# Minibinder variants against a lipocalin-like protein

The target is a lipocalin-like domain-containing protein from Flavobacteriaceae, and the sequence here may be one domain of it. The site consists mostly of β-strands, with a few loop residues.

Target: MKKPILFLALASMVAFTNCSKDDDDTDPIVGTWVSESSITPEGGETTTYKDIWIFEEDHTGAYTDTTNGQVNRETDFIWTKTDEGYEVDYAEEGVRNNETFTIGELLGETTLEKGGALIAMKE

Starting binder: MYTIKITADKLIIKAIRDIIKAIREGASEKEIERLIKILKRLLRWNKRQNEEAARKAAAQANQ

Computed backbone of the complex, before any changes:
Amino acid sequence: MKKPILFLALASMVAFTNCSKDDDDTDPIVGTWVSESSITPEGGETTTYKDIWIFEEDHTGAYTDTTNGQVNRETDFIWTKTDEGYEVDYAEEGVRNNETFTIGELLGETTLEKGGALIAMKE
Amino acid sequence: MYTIKITADKLIIKAIRDIIKAIREGASEKEIERLIKILKRLLRWNKRQNEEAARKAAAQANQ
């Protein structure tokens, strides 16, 4: 009774050790970041605007600007982690200027920030 | 005439409630200052989102 249970517990610890901790290398920028606003004219319907950044592990990403889910503008980008933060280089000219983001926290939410200003929240 | 809503509305309300609770519970001056800074950041974000929504609405009215 007591010895078989202890042996199984030790074998489980060895298996966890063999499963390497390398899979924790995912950068916290990876994921989806959203800024949402809406406007409702008097007697009219609500229009919802979203700016969406998707950062991928392979240092690529996509930015999309939508109105009620319809894409207005979009561009792929590349990102690079530097000492100043996350530099974003947008592929499509005229959609959005290159910029550098940082990650913060506010009231339990993870924030995308630029120069101390809140830009988006992690989804 | 427009009614503008943003994602920060619920967080602004929470930040105000957190400040009121901290004052009632006798929290330190540093803790209250920290909560006020959070509220100020949310209010600035709300203002920027309102301005952006108004610009987008104006641009669409021209289309």

The 63-residue binder pairs its N-terminal strand with target residues 36–42. Its first helix touches target Leu107, and its second runs from target Leu106 past Leu118 to Tyr49. All structures are computer models, and the effects on binding are predicted from them, not measured.

## The paired strand and the second helix

Met1Val: essentially no change in predicted binding. The binder's first residue forms a backbone hydrogen bond with target Glu42, which valine keeps while giving up methionine's packing there. That packing appears dispensable, and the starting design stays.

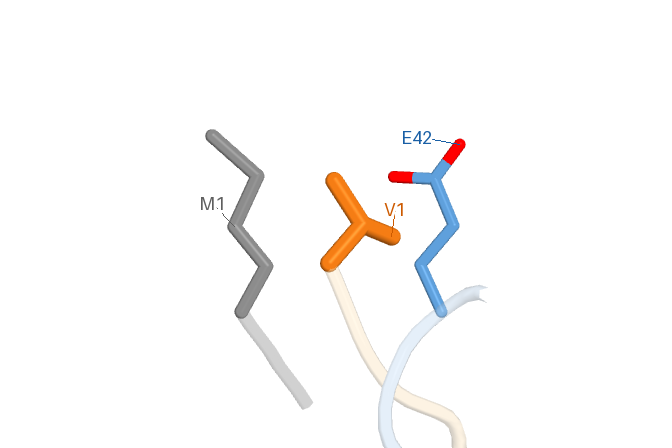
Met1Val beside target Glu42, with the old side chain in gray, the new one in orange and target residues in blue. These views use one predicted model apiece and draw its polar contacts as dashes; a bond that most other predictions lack is treated as absent in the text.

Following Gln49Leu and Lys56Arg, both in the second helix, the complex is predicted to be far more stable. Leucine gives up a hydrogen bond to target Ser35 and only brushes Ser35, Glu36 and Ser37. Arginine, like lysine, lies against target Tyr49 and forms a salt bridge with Asp51. Elsewhere, binder Trp45 gains contact with target Ile119, and binder Ala53 and Ala57 reach target Tyr49. The helix may sit more snugly, though neither mutation can be credited alone. Both are carried forward.

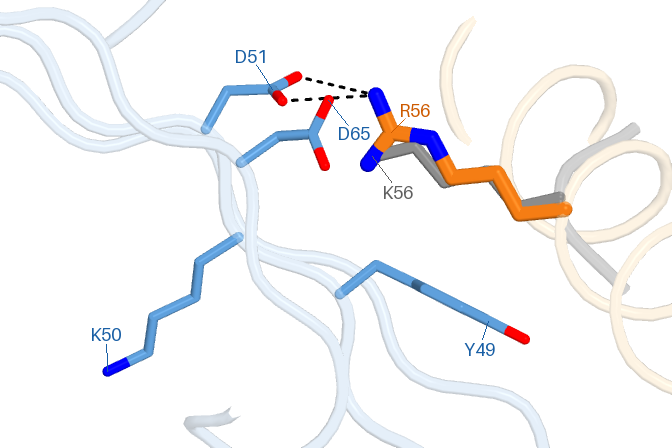
Lys56Arg with target Tyr49, Lys50, Asp51 and Asp65.

Judged against the best design so far, Ile4Leu with Ala53Ile confers greatly diminished predicted binding. Binder Ile4, in the strand, rests on target Ile39, and binder Ala53 on target Tyr49. The variant has no reliable bound model, so crowding by the larger side chain at 53 is only a possibility.

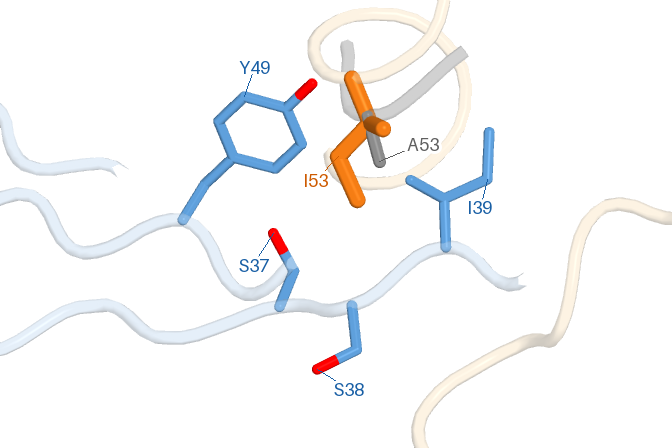
Ala53Ile with target Ser37, Ile39 and Tyr49.

The predicted effect of Trp45Leu and Ala57Phe on binding is strongly detrimental. The tryptophan covers target Leu118 through Met121 and hydrogen-bonds to the backbone of Leu118. Leucine, smaller and without a side-chain donor, keeps only the packing against Leu118, which binder Arg41 loses. Phenylalanine adds contacts with target Ile39 and Pro41, apparently too little to compensate.

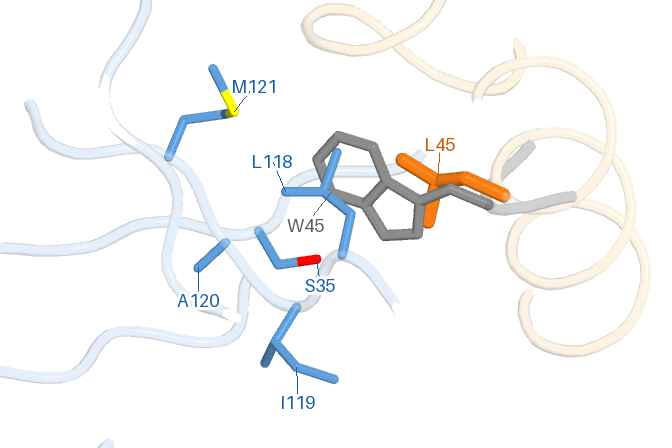
Trp45Leu with target Ser35 and Leu118 through Met121.

Leu49Ala with Arg56His: a far worse binder by prediction. Alanine shortens a side chain near target Ser35 through Ser37. Histidine, short and mostly uncharged, is unlikely to replace arginine's salt bridge to target Asp51, but the complex is too uncertain to confirm this.

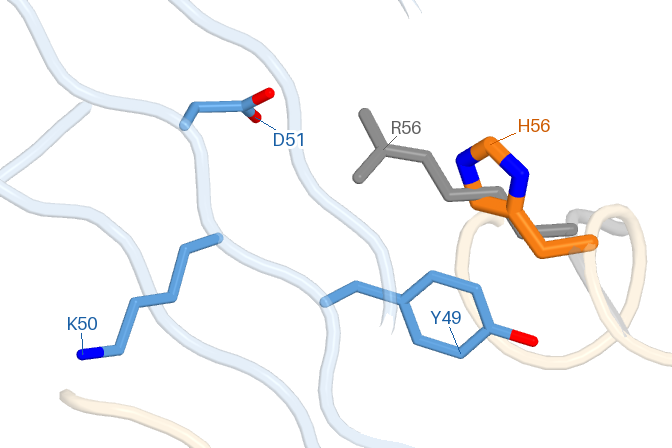
Arg56His with target Tyr49, Lys50 and Asp51.

Following Trp45Phe and Arg48Tyr, the modelled complex is less stable. Phenylalanine still covers target Leu118, Ile119 and Met121 but not Ala120, while tyrosine loses arginine's contact with target Ala117. Both original side chains hydrogen-bond to the backbone of target Leu118, and neither replacement does, suggesting that aromatic bulk alone is not enough here.

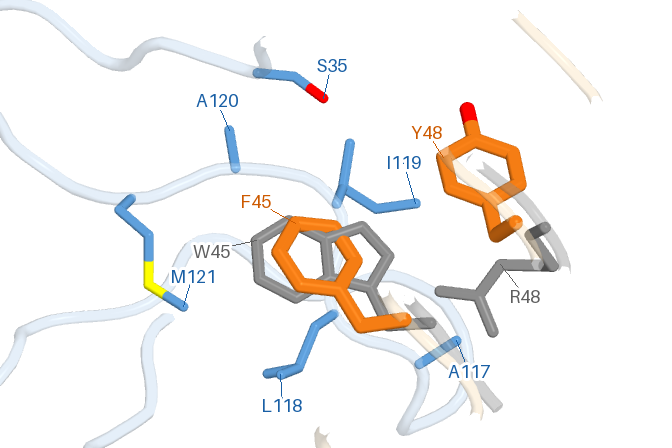
Trp45Phe and Arg48Tyr with target Ser35 and Ala117 through Met121.

## The strand and helices near target Ser37, Leu106 and Leu107

Compared with the best design so far, Met1Gln with Leu42Val is expected to weaken binding. Glutamine keeps the backbone bond to target Glu42, and valine, in the second helix, still touches target Leu106. Binder Trp45, however, loses target Ile119. Valine is shorter and less suited to helices than leucine, so it may shift the neighbouring turn.

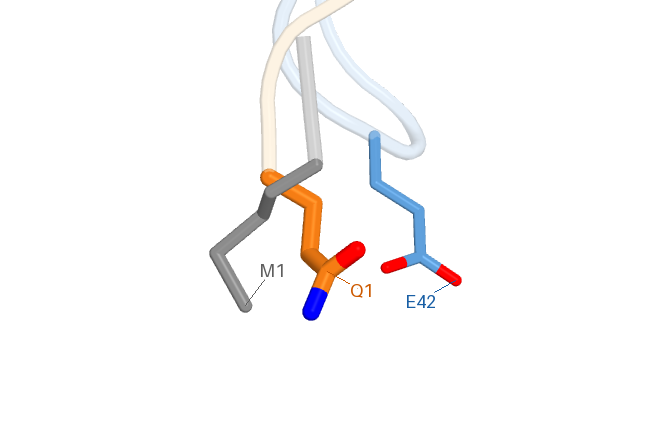
Met1Gln beside target Glu42.

The computed effect of Ala15Gly and Ala53Thr is unfavorable. Binder position 15 only grazes target Leu107 either way, but glycine tends to loosen a helix. Threonine adds a hydrogen bond to target Ser37 and packing against Ser37 and Ile39. Meanwhile binder Arg41 loses target Gly116 and Leu118, and binder Trp45 loses target Ile119, which may outweigh the local gain.

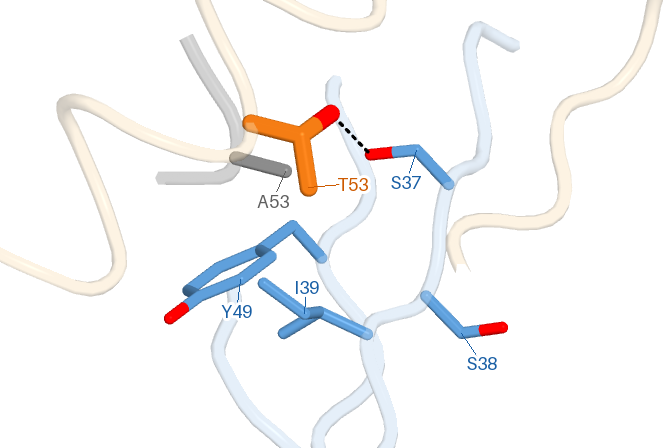
Ala53Thr with target Ser37, Ile39 and Tyr49.

Lys5Thr with Leu49Ala: a worse predicted binder. Threonine preserves the strand's backbone bond to target Ser38. Alanine retains only a faint contact with target Ser37, and binder Ala57 loses its hydrogen bond to target Tyr49. The leucine may help seat the helix despite its light contacts.

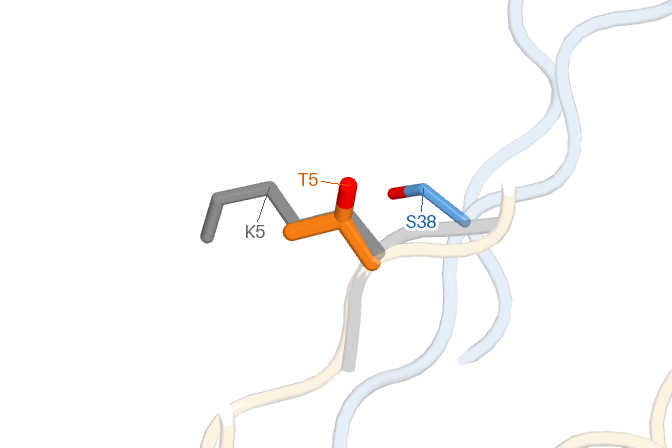
Lys5Thr beside target Ser38.

Following Leu49Tyr and Gln60Tyr, the complex is predicted to be much less stable, and no dependable arrangement emerges. A ring at binder position 49 may be too large for the space beside target Ser35 through Ser37. The other mutation removes a glutamine that hydrogen-bonds to target Tyr49 and Thr67, so either could be responsible.

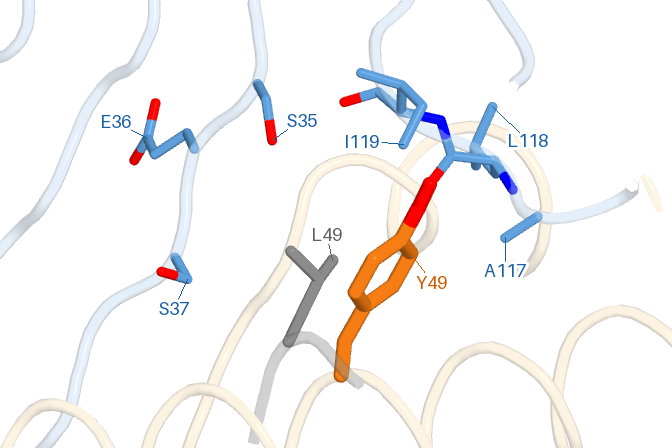
Leu49Tyr with target Ser35 through Ser37 and Ala117 through Ile119.

Against the best design so far, Leu11Asn with Ile38Val confers no clear change in predicted binding. Asparagine, in the first helix, keeps target Leu107 but loses Met121. Valine, in the second, reaches target Leu106 and Leu107 just as isoleucine does. Binder Arg56 also comes near the like charge of target Arg73. The pair seems tolerated but is not kept.

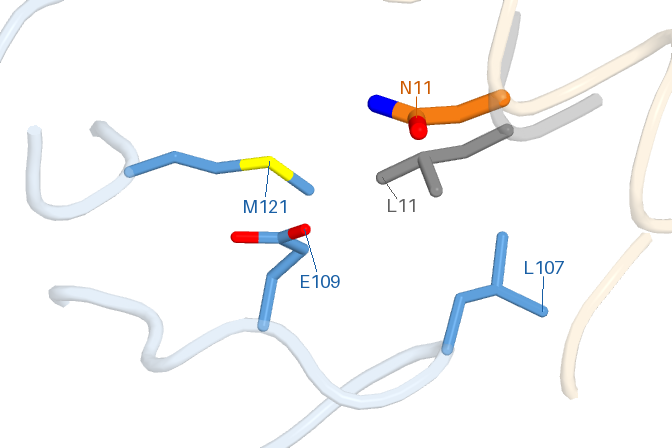
Leu11Asn with target Leu107, Glu109 and Met121.

The expected effect of Leu42Tyr and Ala57Met on binding is severely detrimental. Binder Leu42 sits against target Leu106, and the backbone of binder Ala57 bonds to target Tyr49. Larger side chains might push the helix away, but there is no trustworthy structure from which to read new contacts.

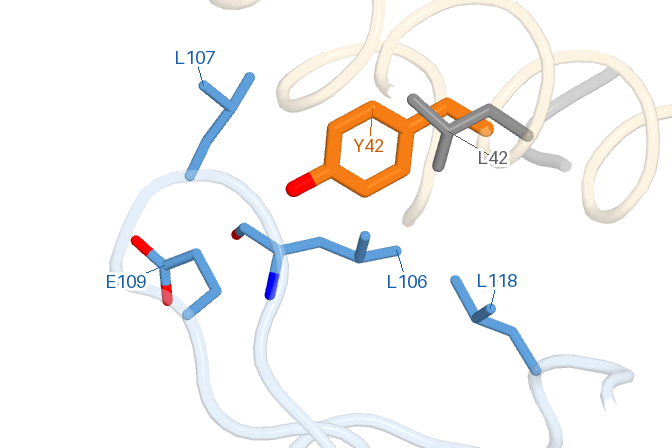
Leu42Tyr with target Leu106, Leu107 and Leu118.

Tyr2Thr with Leu49Tyr: a much worse binder, as predicted by a model too uncertain to show contacts. Threonine removes a strand residue's ring from target Ile39 and Pro41. Tyrosine at binder position 49 again accompanies a large loss, which casts suspicion on it without isolating it.

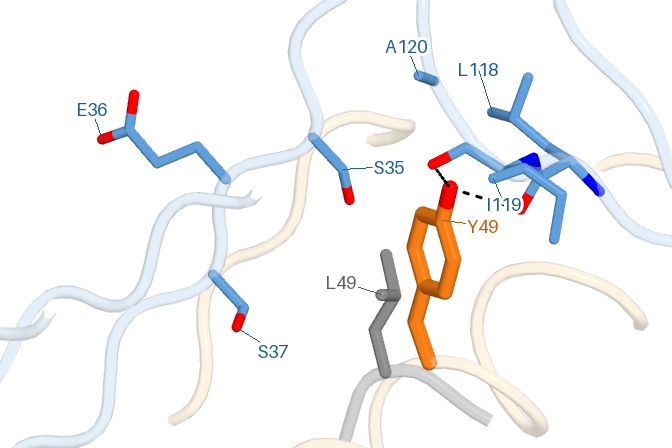
Leu49Tyr with target Ser35 through Ser37 and Leu118 through Ala120.

## The N-terminus, strand side chains and helix faces

Following Met1Thr and Tyr2Trp, the modelled complex is about equally stable. The backbone bond to target Glu42 persists, and tryptophan keeps tyrosine's contact with target Ile39, though not Pro41. Another aromatic seems acceptable here, but neither mutation is retained.

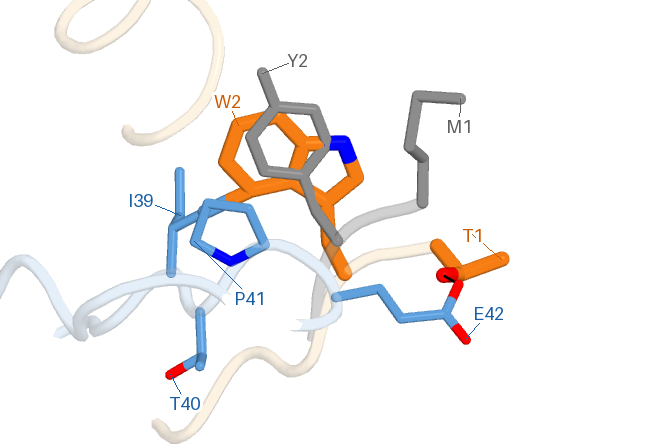
Met1Thr and Tyr2Trp with target Ile39 through Glu42.

Relative to the best design so far, Lys5Asn with Ile38Leu confers diminished predicted binding. Asparagine loses the backbone bond to target Ser38, although binder Tyr2 gains one to target Thr40. Leucine keeps target Leu107 but loses Leu106, and binder Arg41, Leu42 and Ala53 also lose packing. Asparagine's poor fit to strands and leucine's different branching could both contribute.

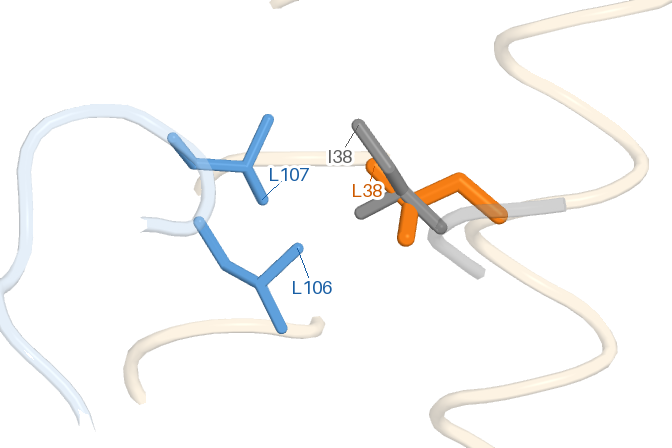
Ile38Leu with target Leu106 and Leu107.

The predicted effect of Met1Gln alone is favorable, and it is carried forward. Both residues make the same backbone bond to target Glu42, so the contacts do not explain the gain. The result does point to Leu42Val as the harmful half of the earlier pair.

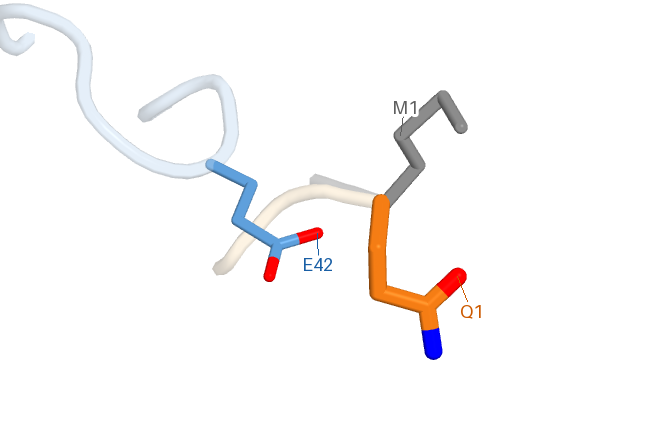
Met1Gln next to target Glu42.

Ile38Met with Arg56Ile: a far worse predicted binder, with no reliable placement on the target. Methionine replaces the branched side chain against target Leu106 and Leu107, and isoleucine cannot form the salt bridge to target Asp51. As with histidine, loss of charge at binder position 56 is a plausible cause.

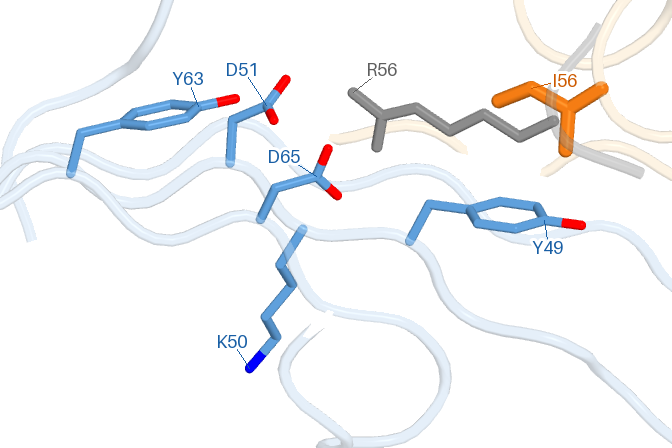
Arg56Ile with target Tyr49, Asp51, Tyr63 and Asp65.

Following Ile6Asn and Ala54Leu, the complex is computed to be far more stable, and both are kept. In the preceding best design, binder Ile6 has no consistent target contact, whereas asparagine lies against the polar target Ser37. Binder position 54 only skims target Ile39 with either residue. Binder Thr7 gains target Met121, while binder Ala53 leaves target Tyr49. These small shifts hardly explain so large a gain; the pair may change how the binder's strand and second helix fit together.

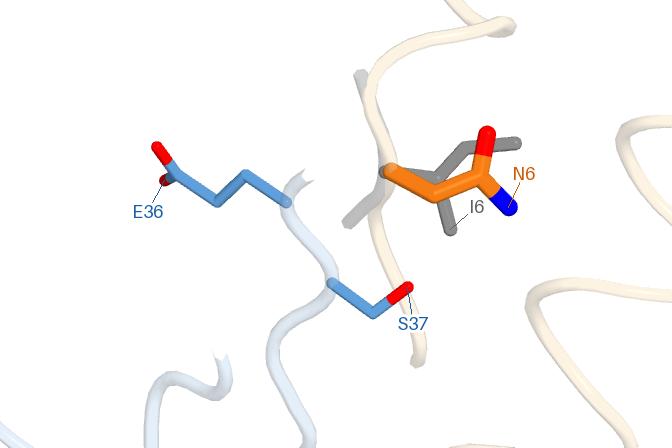
Ile6Asn with target Glu36 and Ser37.

Judged against the best design so far, Lys5His with Asp18Leu leaves predicted binding about the same. Histidine maintains the backbone bond to target Ser38, and binder position 18, in the first helix, stays at the fringe of target Leu107 whether charged or hydrophobic. Neither is adopted.

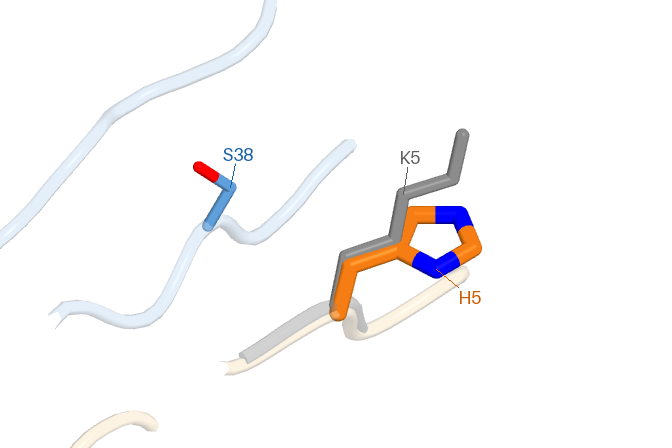
Lys5His beside target Ser38.

## The whole interface

The best design overall carries Met1Gln, Ile6Asn, Gln49Leu, Ala54Leu and Lys56Arg, and is predicted to bind far better than the start.

Final binder: QYTIKNTADKLIIKAIRDIIKAIREGASEKEIERLIKILKRLLRWNKRLNEEALRRAAAQANQ

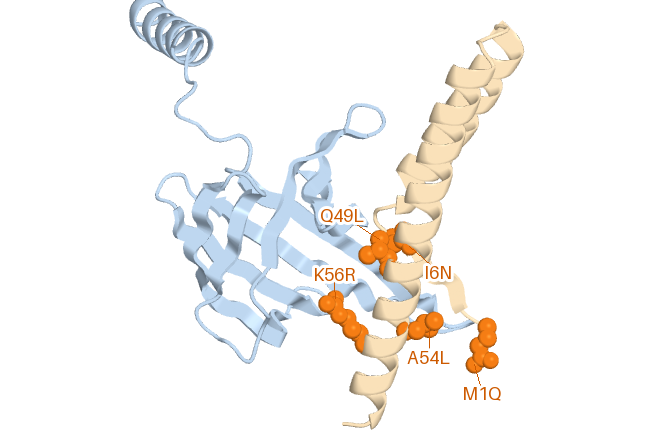
The final complex, with the target in pale blue, the binder in pale orange and side chains that differ from the start as orange spheres.

The predictions favor a binder strand whose residues 1, 3, 5 and 7 pair through the backbone with target Glu42, Thr40, Ser38 and Glu36. They prefer glutamine at binder position 1, with an aromatic at 2 and isoleucine at 4 covering target Ile39. Binder Asn6 and Leu54 are favored as a pair.

On the second helix, they favor branched hydrophobic residues, Ile38 and Leu42, against the patch formed by target Leu106 and Leu107. Binder Arg41 pairs with target Glu113, while binder Trp45 and Arg48 hydrogen-bond to the backbone of target Leu118, the tryptophan also supplying broad packing. Further along, they favor binder Leu49 together with Arg56, whose positive charge meets target Asp51.

The changes to avoid, mostly on the evidence of paired mutations, are replacing binder Trp45, removing the charge at 56, and putting alanine or tyrosine at 49 or valine or tyrosine at 42. Variants that enlarge binder Ala53 or Ala57, or place leucine or methionine at 38, are also predicted to bind less well.